Designing a minibinder against dihydroneopterin aldolase

The binder covers an exposed strand edge, and the loops beside it, on dihydroneopterin aldolase from Betaproteobacteria. One strand of the 94-residue minibinder pairs with that edge while its first helix lies alongside.

Target sequence: MRTILLERLRVQASVGILEHELKSRQPLLVSIVAELPDAPLLPAADDVEHVLDYRVLRAIALDEVTRGHVNMLETLAGRIAQRLLEHDGVAAVRVRVDKPNIFPDCDAVGIEVAQRK

Starting binder: SDDEMVERFLDLLMSGKLTDKTLQEIKDTLRKDGLPSLAELVAEFARKVREARASGEIAKSGPTLSATAQVGDEEVTLFAKIKTEAEIEAAAAQ

A model of the two together, with the target as the first chain:
Amino acid sequence: MRTILLERLRVQASVGILEHELKSRQPLLVSIVAELPDAPLLPAADDVEHVLDYRVLRAIALDEVTRGHVNMLETLAGRIAQRLLEHDGVAAVRVRVDKPNIFPDCDAVGIEVAQRK
Amino acid sequence: SDDEMVERFLDLLMSGKLTDKTLQEIKDTLRKDGLPSLAELVAEFARKVREARASGEIAKSGPTLSATAQVGDEEVTLFAKIKTEAEIEAAAAQ
């Protein structure tokens, strides 16, 4: 079993349906957990191009964030999850997206989606 | 869309602007669209947040408020970490 994670990636994202959200980017935190139950501890060929690691998680997250405006956090999280599930050996994903410190009485609010193959 | 309804719900709830009428409209829309589990999720989460704010007992030990439901192939969780009155006062005093 290998678990690969990216925790609290800070990005500037075009997300939301409010007027100010449509006009500007806002900070988000993206967290990802990918489970690879059958992955060996070491790749058989030392082939970094076929190894899923945190850099791939980060690249997918950044690509989806920069793709264009997304109306909802759930859509962003779901797109990231779907792309990760397309990788061979990934059996489950959990993607969490937070809007940090947007309200005086709240440290964070957000949505998490989890999906298995 | 249903995803837009959830985002609107979160923004209104957390800003303190969610009325009972608007919450009912959101729930009704989600049910009409075949998502009764998501309608109950937003109702449960709204209740938790409102009760925590009213009591002032958001988390002396710091737990996160959350509600989870299965929506199609996905497990969806709404969550918030709400500051206590003491934490708000401490931040304002800086």
């Amino acid at each position: 079993m290998r678990t690969i994670l990216l925790e609290r990636l800070r990005v500037q994202a075009s997300v939301g349906i409010l007027e100010h959200e449509l006009k500007s980017r806002q900070p988000l935190l993206v967290s990802i957990v990918a489970e690879l139950p059958d992955a060996p501890l070491l790749p058989a060929a030392d082939d970094v191009e076929h190894v899923l690691d945190y850099r791939v998680l980060r690249a997918i997250a950044l690509d989806e964030v920069t793709r264009g405006h997304v109306n909802m956090l759930e859509t962003l999280a779901g797109r990231i999850a779907q792309r990760l599930l397309e990788h061979d050996g990934v059996a489950a994903v959990r993607v969490r997206v937070d809007k940090p410190n947007i309200f005086p009485d709240c440290d964070a609010v957000g949505i998490e989606v989890a999906q298995r193959k | 869309s249903d995803d837009e309804m959830v985002e609107r719900f979160l923004d209104l709830l957390m800003s303190g602007k969610l009325t009972d009428k608007t919450l009912q409209e959101i729930k009704d829309t989600l049910r009409k669209d075949g998502l009764p589990s998501l309608a109950e999720l937003v109702a449960e989460f709204a209740r938790k947040v409102r009760e925590a704010r009213a009591s002032g007992e958001i988390a002396k030990s710091g737990p996160t408020l959350s509600a989870t439901a299965q929506v199609g192939d996905e497990e969806v969780t709404l969550f918030a970490k709400i500051k206590t009155e003491a934490e708000i006062e401490a931040a304002a005093a800086q």

Every structure and binding outcome here comes from prediction, and nothing was measured. Each candidate makes swaps in the template, the best binder so far.

What does E7D+I88F do, given that binder Glu7 touches target Met72 and forms a salt bridge with Lys99 near Glu21, while binder Ile88 rests on target Asp105? Predicted binding is unchanged, so the template stays. The shorter aspartate keeps only target Met72, and the phenylalanine grazes target Pro104. Losing the bridge may be offset by less repulsion from Glu21.

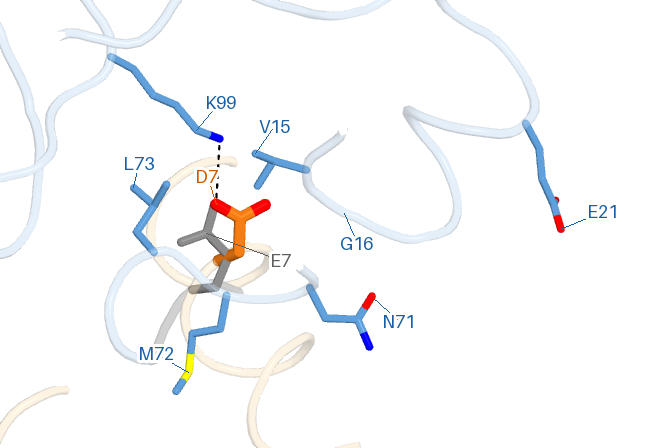
E7D near target Glu21, Met72 and Lys99, with the old side chain gray, the new one orange and target residues blue. Only one of the repeated predictions is pictured each time, with dashes for its possible hydrogen bonds; the text counts only contacts that most of the models share.

How does D11Y+T77S fare, when binder Asp11 touches target Leu18 and bridges to Lys99 near Glu21, and binder Thr77 pairs with the backbone of target Glu112? It is predicted to be neutral and is not kept. The tyrosine meets target Leu18 and Phe103, perhaps trading charge pairing for packing. Serine preserves the backbone hydrogen bond.

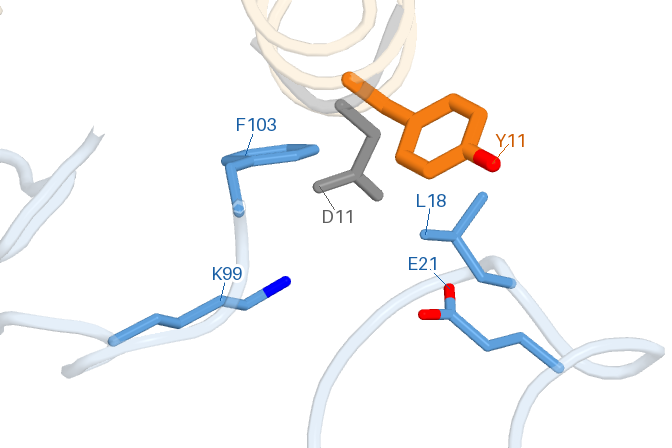
D11Y beside target Leu18, Glu21, Lys99 and Phe103.

Binder Ser15 touches target Phe103, and binder Phe79 lies across target Arg96, Asp98 and Val109 through Ile111. What follows from S15I+F79W? Predicted affinity decreases, and the template stands. The binder cannot be placed reliably, so its contacts are unknown. Either larger side chain might crowd the interface.

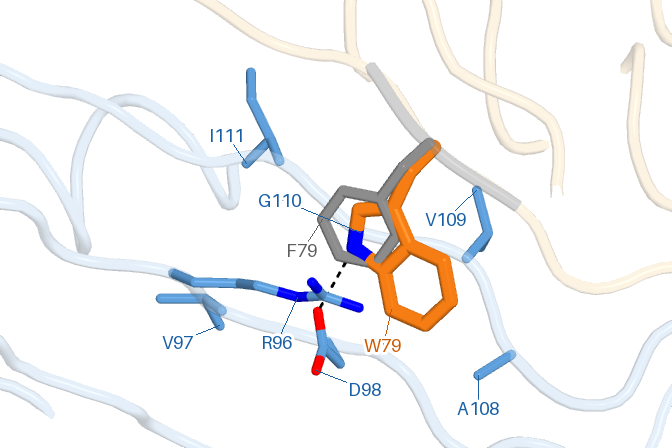
F79W with target Arg96, Asp98, Val109 and Ile111.

What about E7Q+K81G, which alters the binder's partner for target Lys99 and also binder Lys81, whose backbone pairs with target Asp107 and Ala108? This is a predicted loss and is dropped. No dependable bound arrangement emerges. Glycine may loosen the pairing strand, although the glutamine could also contribute.

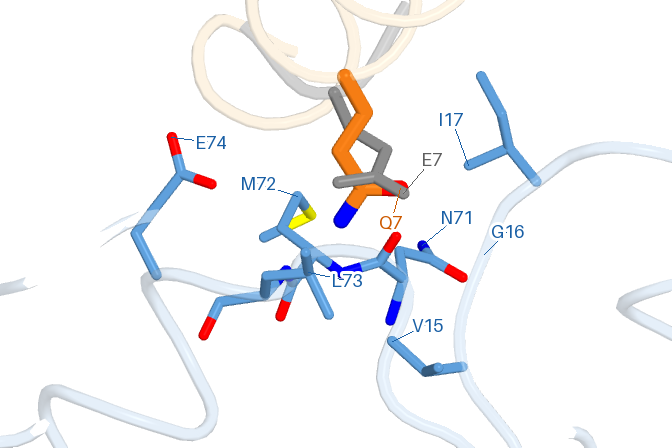
E7Q near target Ile17, Asn71, Met72 and Leu73.

Binder Ile82, on the pairing strand, only brushes target Asp105 and Cys106. What happens with I82F? Predicted affinity increases greatly, and this becomes the template. The ring settles against both residues, probably filling space that isoleucine could not reach. The gain comes despite a few lost contacts, including binder Asp11's bridge to target Lys99.

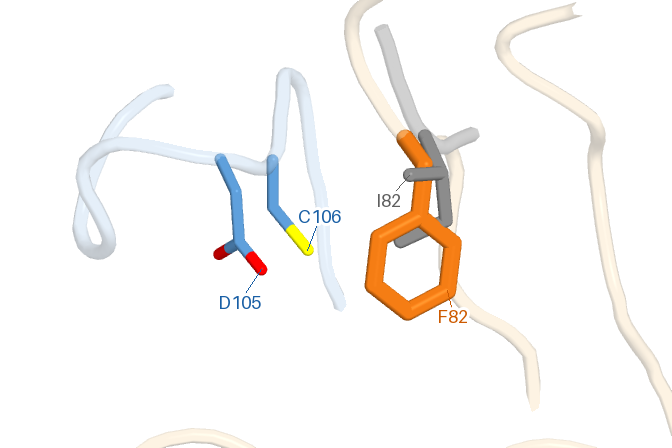
I82F beside target Asp105 and Cys106.

How does E4G+E74W compare, when binder Glu4 touches target Ile17 and Asn71, and binder Glu74 touches target Val113 close to the target's own Glu74? The modelled interface improves, and both swaps are carried forward. The glycine merely grazes target Met72, while the tryptophan spreads over target Ala81, Leu85, Val113, Ala114 and Gln115. Covering this largely nonpolar patch and removing a charge repulsion probably help. Binder Val6 also gains a backbone hydrogen bond to target Glu74, so the nearby glycine may share the credit.

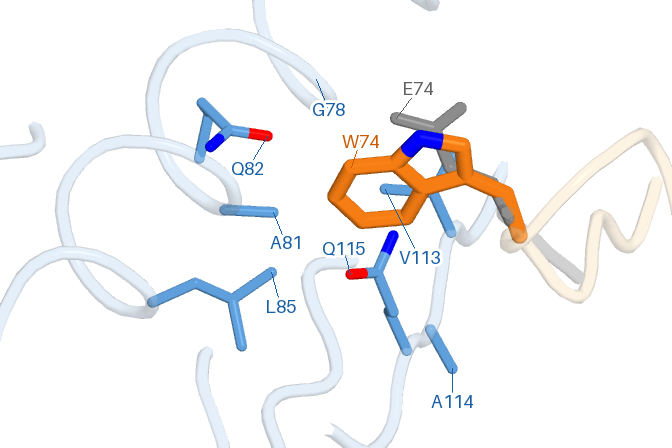
E74W with target Ala81, Leu85, Val113 and Gln115.

Does I88T matter, where binder Ile88 leans from the last helix onto target Asp105? Predicted binding is unchanged, as is the template. Threonine only skims target Pro104 and Asp105, suggesting that this contact contributes little.

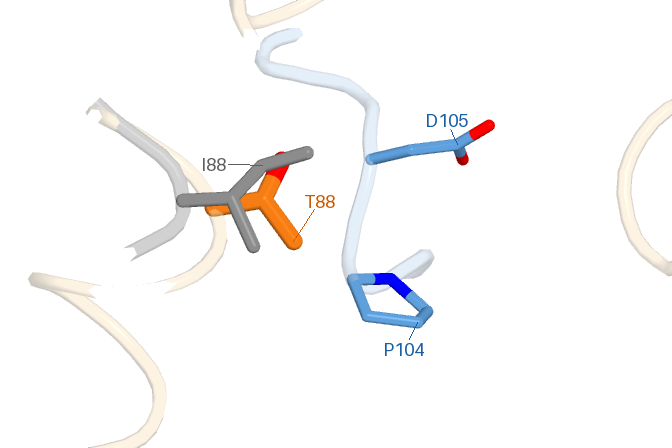
I88T beside target Pro104 and Asp105.

What comes of D2Q, at a binder aspartate that scarcely reaches target Met72? The swap is predicted to be neutral and is set aside. Glutamine makes no lasting target contact, as might be expected so near the chain's end.

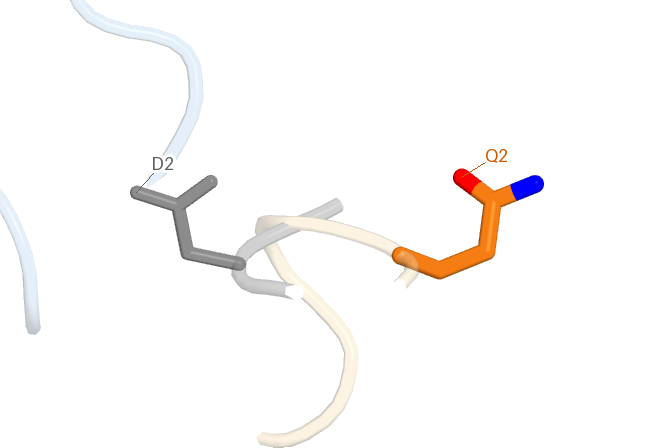
D2Q, with the old binder laid onto the new pose and no target residue close enough to draw.

Binder Met14 sits against target Phe103, Cys106 and Val109, while binder Phe79 covers the target's sheet. What is the effect of M14Y+F79A? The modelled interface deteriorates sharply, and the candidate is dropped. Tyrosine touches the same three residues, but alanine keeps only the backbone bond to target Gly110. The binder's first helix also loses contacts with target Met72, Leu73 and Glu74. The bulky tyrosine, the uncovered sheet or both could be responsible.

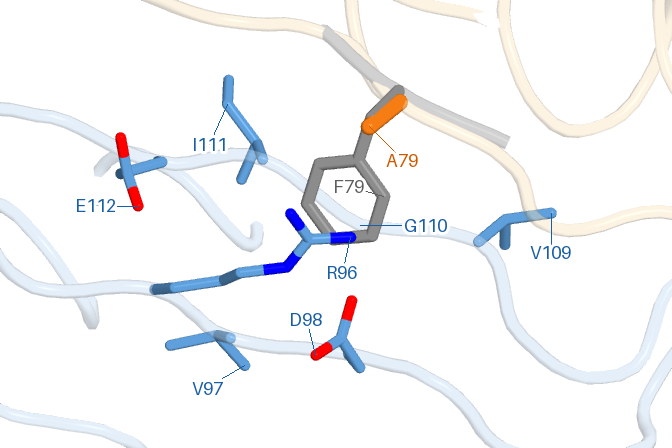
F79A with target Arg96, Asp98, Gly110 and Ile111.

What does W74L do, where binder Trp74 spans the target's helix and strand from Ala81 to Gln115? Predicted binding is reduced, so tryptophan stays. Leucine reaches only target Gln115, and some first-helix contacts disappear too. This single swap suggests that being nonpolar is not enough here and that the broad ring matters.

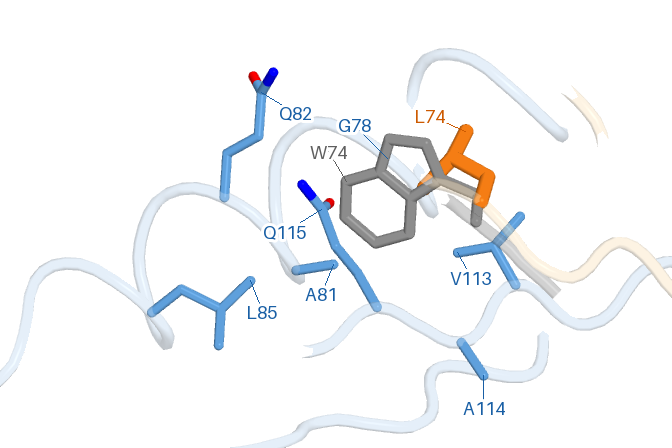
W74L with target Ala81, Leu85, Val113 and Gln115.

How does P36S+D73N fare, when binder Pro36 has no stable target contact and binder Asp73 rests on target Gln115? Predicted affinity holds level, and the template remains. Serine stays out of the interface and asparagine still meets Gln115, so that contact apparently needs no charge.

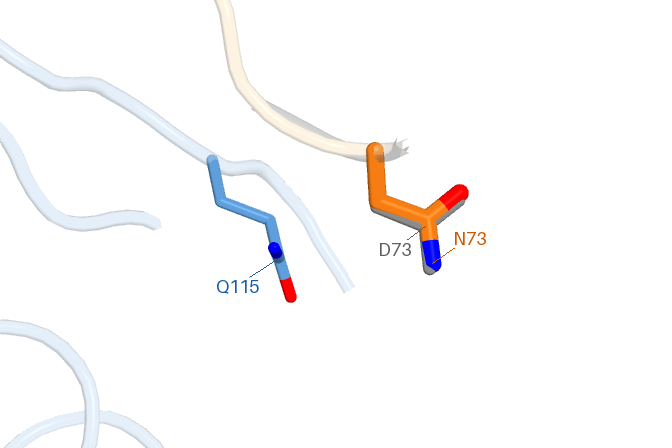
D73N beside target Gln115.

And I88V, which shortens the binder side chain lying on target Asp105? It is predicted to be neutral and is not adopted. Valine preserves the contact, but threonine fares similarly with hardly any, so the position seems permissive.

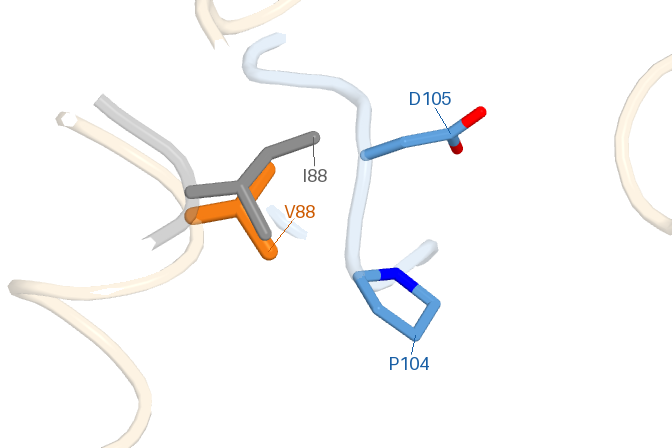
I88V beside target Pro104 and Asp105.

Binder Leu10 touches target Val109, one helical turn from binder Met14 on target Phe103, Cys106 and Val109. What follows from L10W+M14Y? The result is a large predicted loss, and neither swap is kept. Tryptophan meets target Val109 and Gly110, and tyrosine retains methionine's partners, yet binder Val6, Glu7 and Arg8 each lose a contact. The rings may push the helix out of position. Both candidates containing M14Y fare badly, which casts suspicion on it without isolating it.

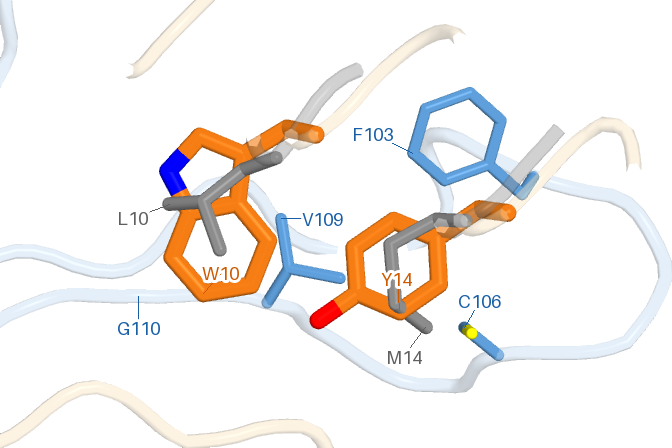
L10W+M14Y with target Phe103, Cys106, Val109 and Gly110.

What does D3Y change, where binder Asp3 now lightly brushes target Met72? Predicted binding is unchanged, and the template stays. Tyrosine makes the same glancing contact, probably burying too little surface to matter.

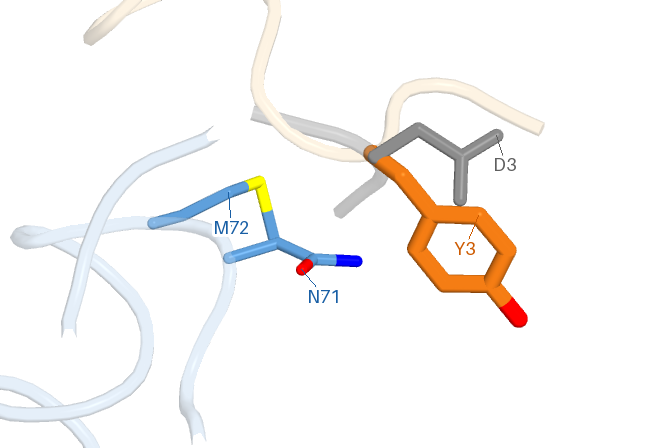
D3Y near target Asn71 and Met72.

Binder Glu7 now engages target Met72, Leu73 and Lys99 near Glu21, and binder Phe79 still covers the sheet around target Arg96. How does E7N+F79Q compare? It is predicted to be neutral, leaving the template in place. Asparagine hydrogen-bonds to target Lys99. Glutamine lies against target Arg96, hydrogen-bonds to it and keeps the backbone bond to Gly110. Polar contacts may compensate for lost packing, so binder position 79 does not appear to require a ring.

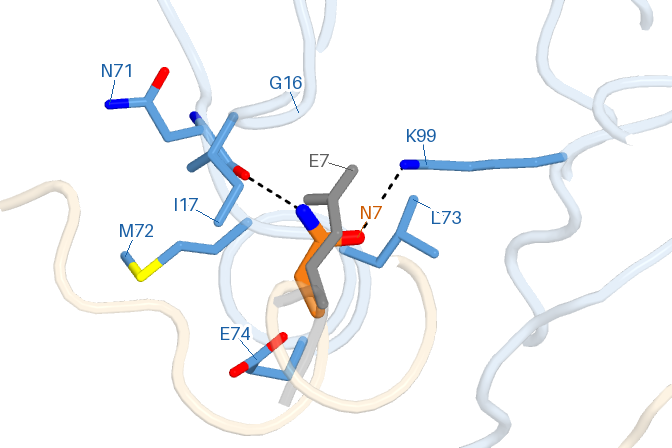
E7N near target Met72, Leu73 and Lys99.

What happens with D73A+E75I, when binder Asp73 touches target Gln115 and binder Glu75 pairs with the backbone of target Ala114? Predicted affinity decreases steeply, and the swaps are discarded. The complex is too uncertain for contacts to explain why. Losing two polar side chains might disturb the turn leading into the pairing strand.

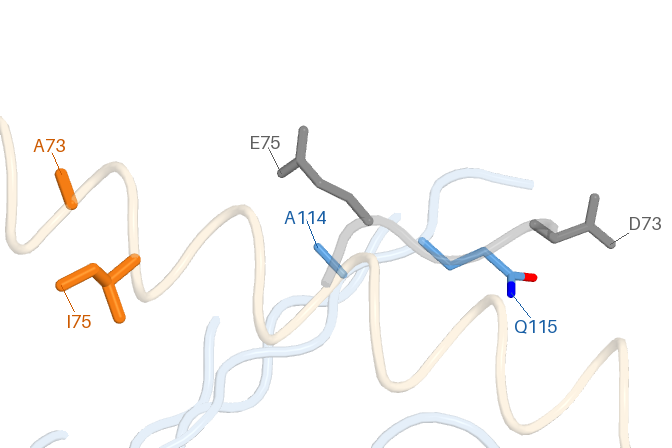
D73A+E75I laid onto the earlier design's pose, beside target Ala114 and Gln115.

The best design overall carries E4G+E74W+I82F, and its predicted binding is greatly improved over the start.

Final binder: SDDGMVERFLDLLMSGKLTDKTLQEIKDTLRKDGLPSLAELVAEFARKVREARASGEIAKSGPTLSATAQVGDWEVTLFAKFKTEAEIEAAAAQ

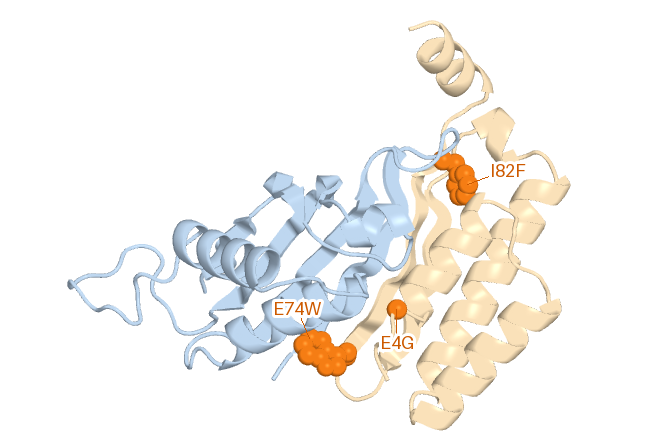
The whole final complex, target pale blue and binder pale orange, with side chains that differ from the start as orange spheres.

The predictions favor a binder whose backbone, at positions 75, 77, 79, 81 and 83, pairs with the target from Ala114 back to Asp105, with an aromatic residue near each end. Binder Phe82 rests on the target's Asp105 loop, and binder Trp74 covers the patch around target Ala81, Leu85 and Val113 better than leucine does. Between them, binder position 79 suits a side chain that engages target Arg96, such as phenylalanine or glutamine. On the binder's first helix, the predictions favor keeping the moderately sized nonpolar Leu10 and Met14 against target Val109.

Binder positions 2, 3, 7, 11, 36, 77 and 88 tolerate at least some change, without predicted gain. The remaining cautions come from paired swaps, so individual blame is uncertain: avoid large rings at binder positions 10 and 14, added bulk at 15 and 79 together, alanine at 79, glycine at 81, and nonpolar replacements at both 73 and 75.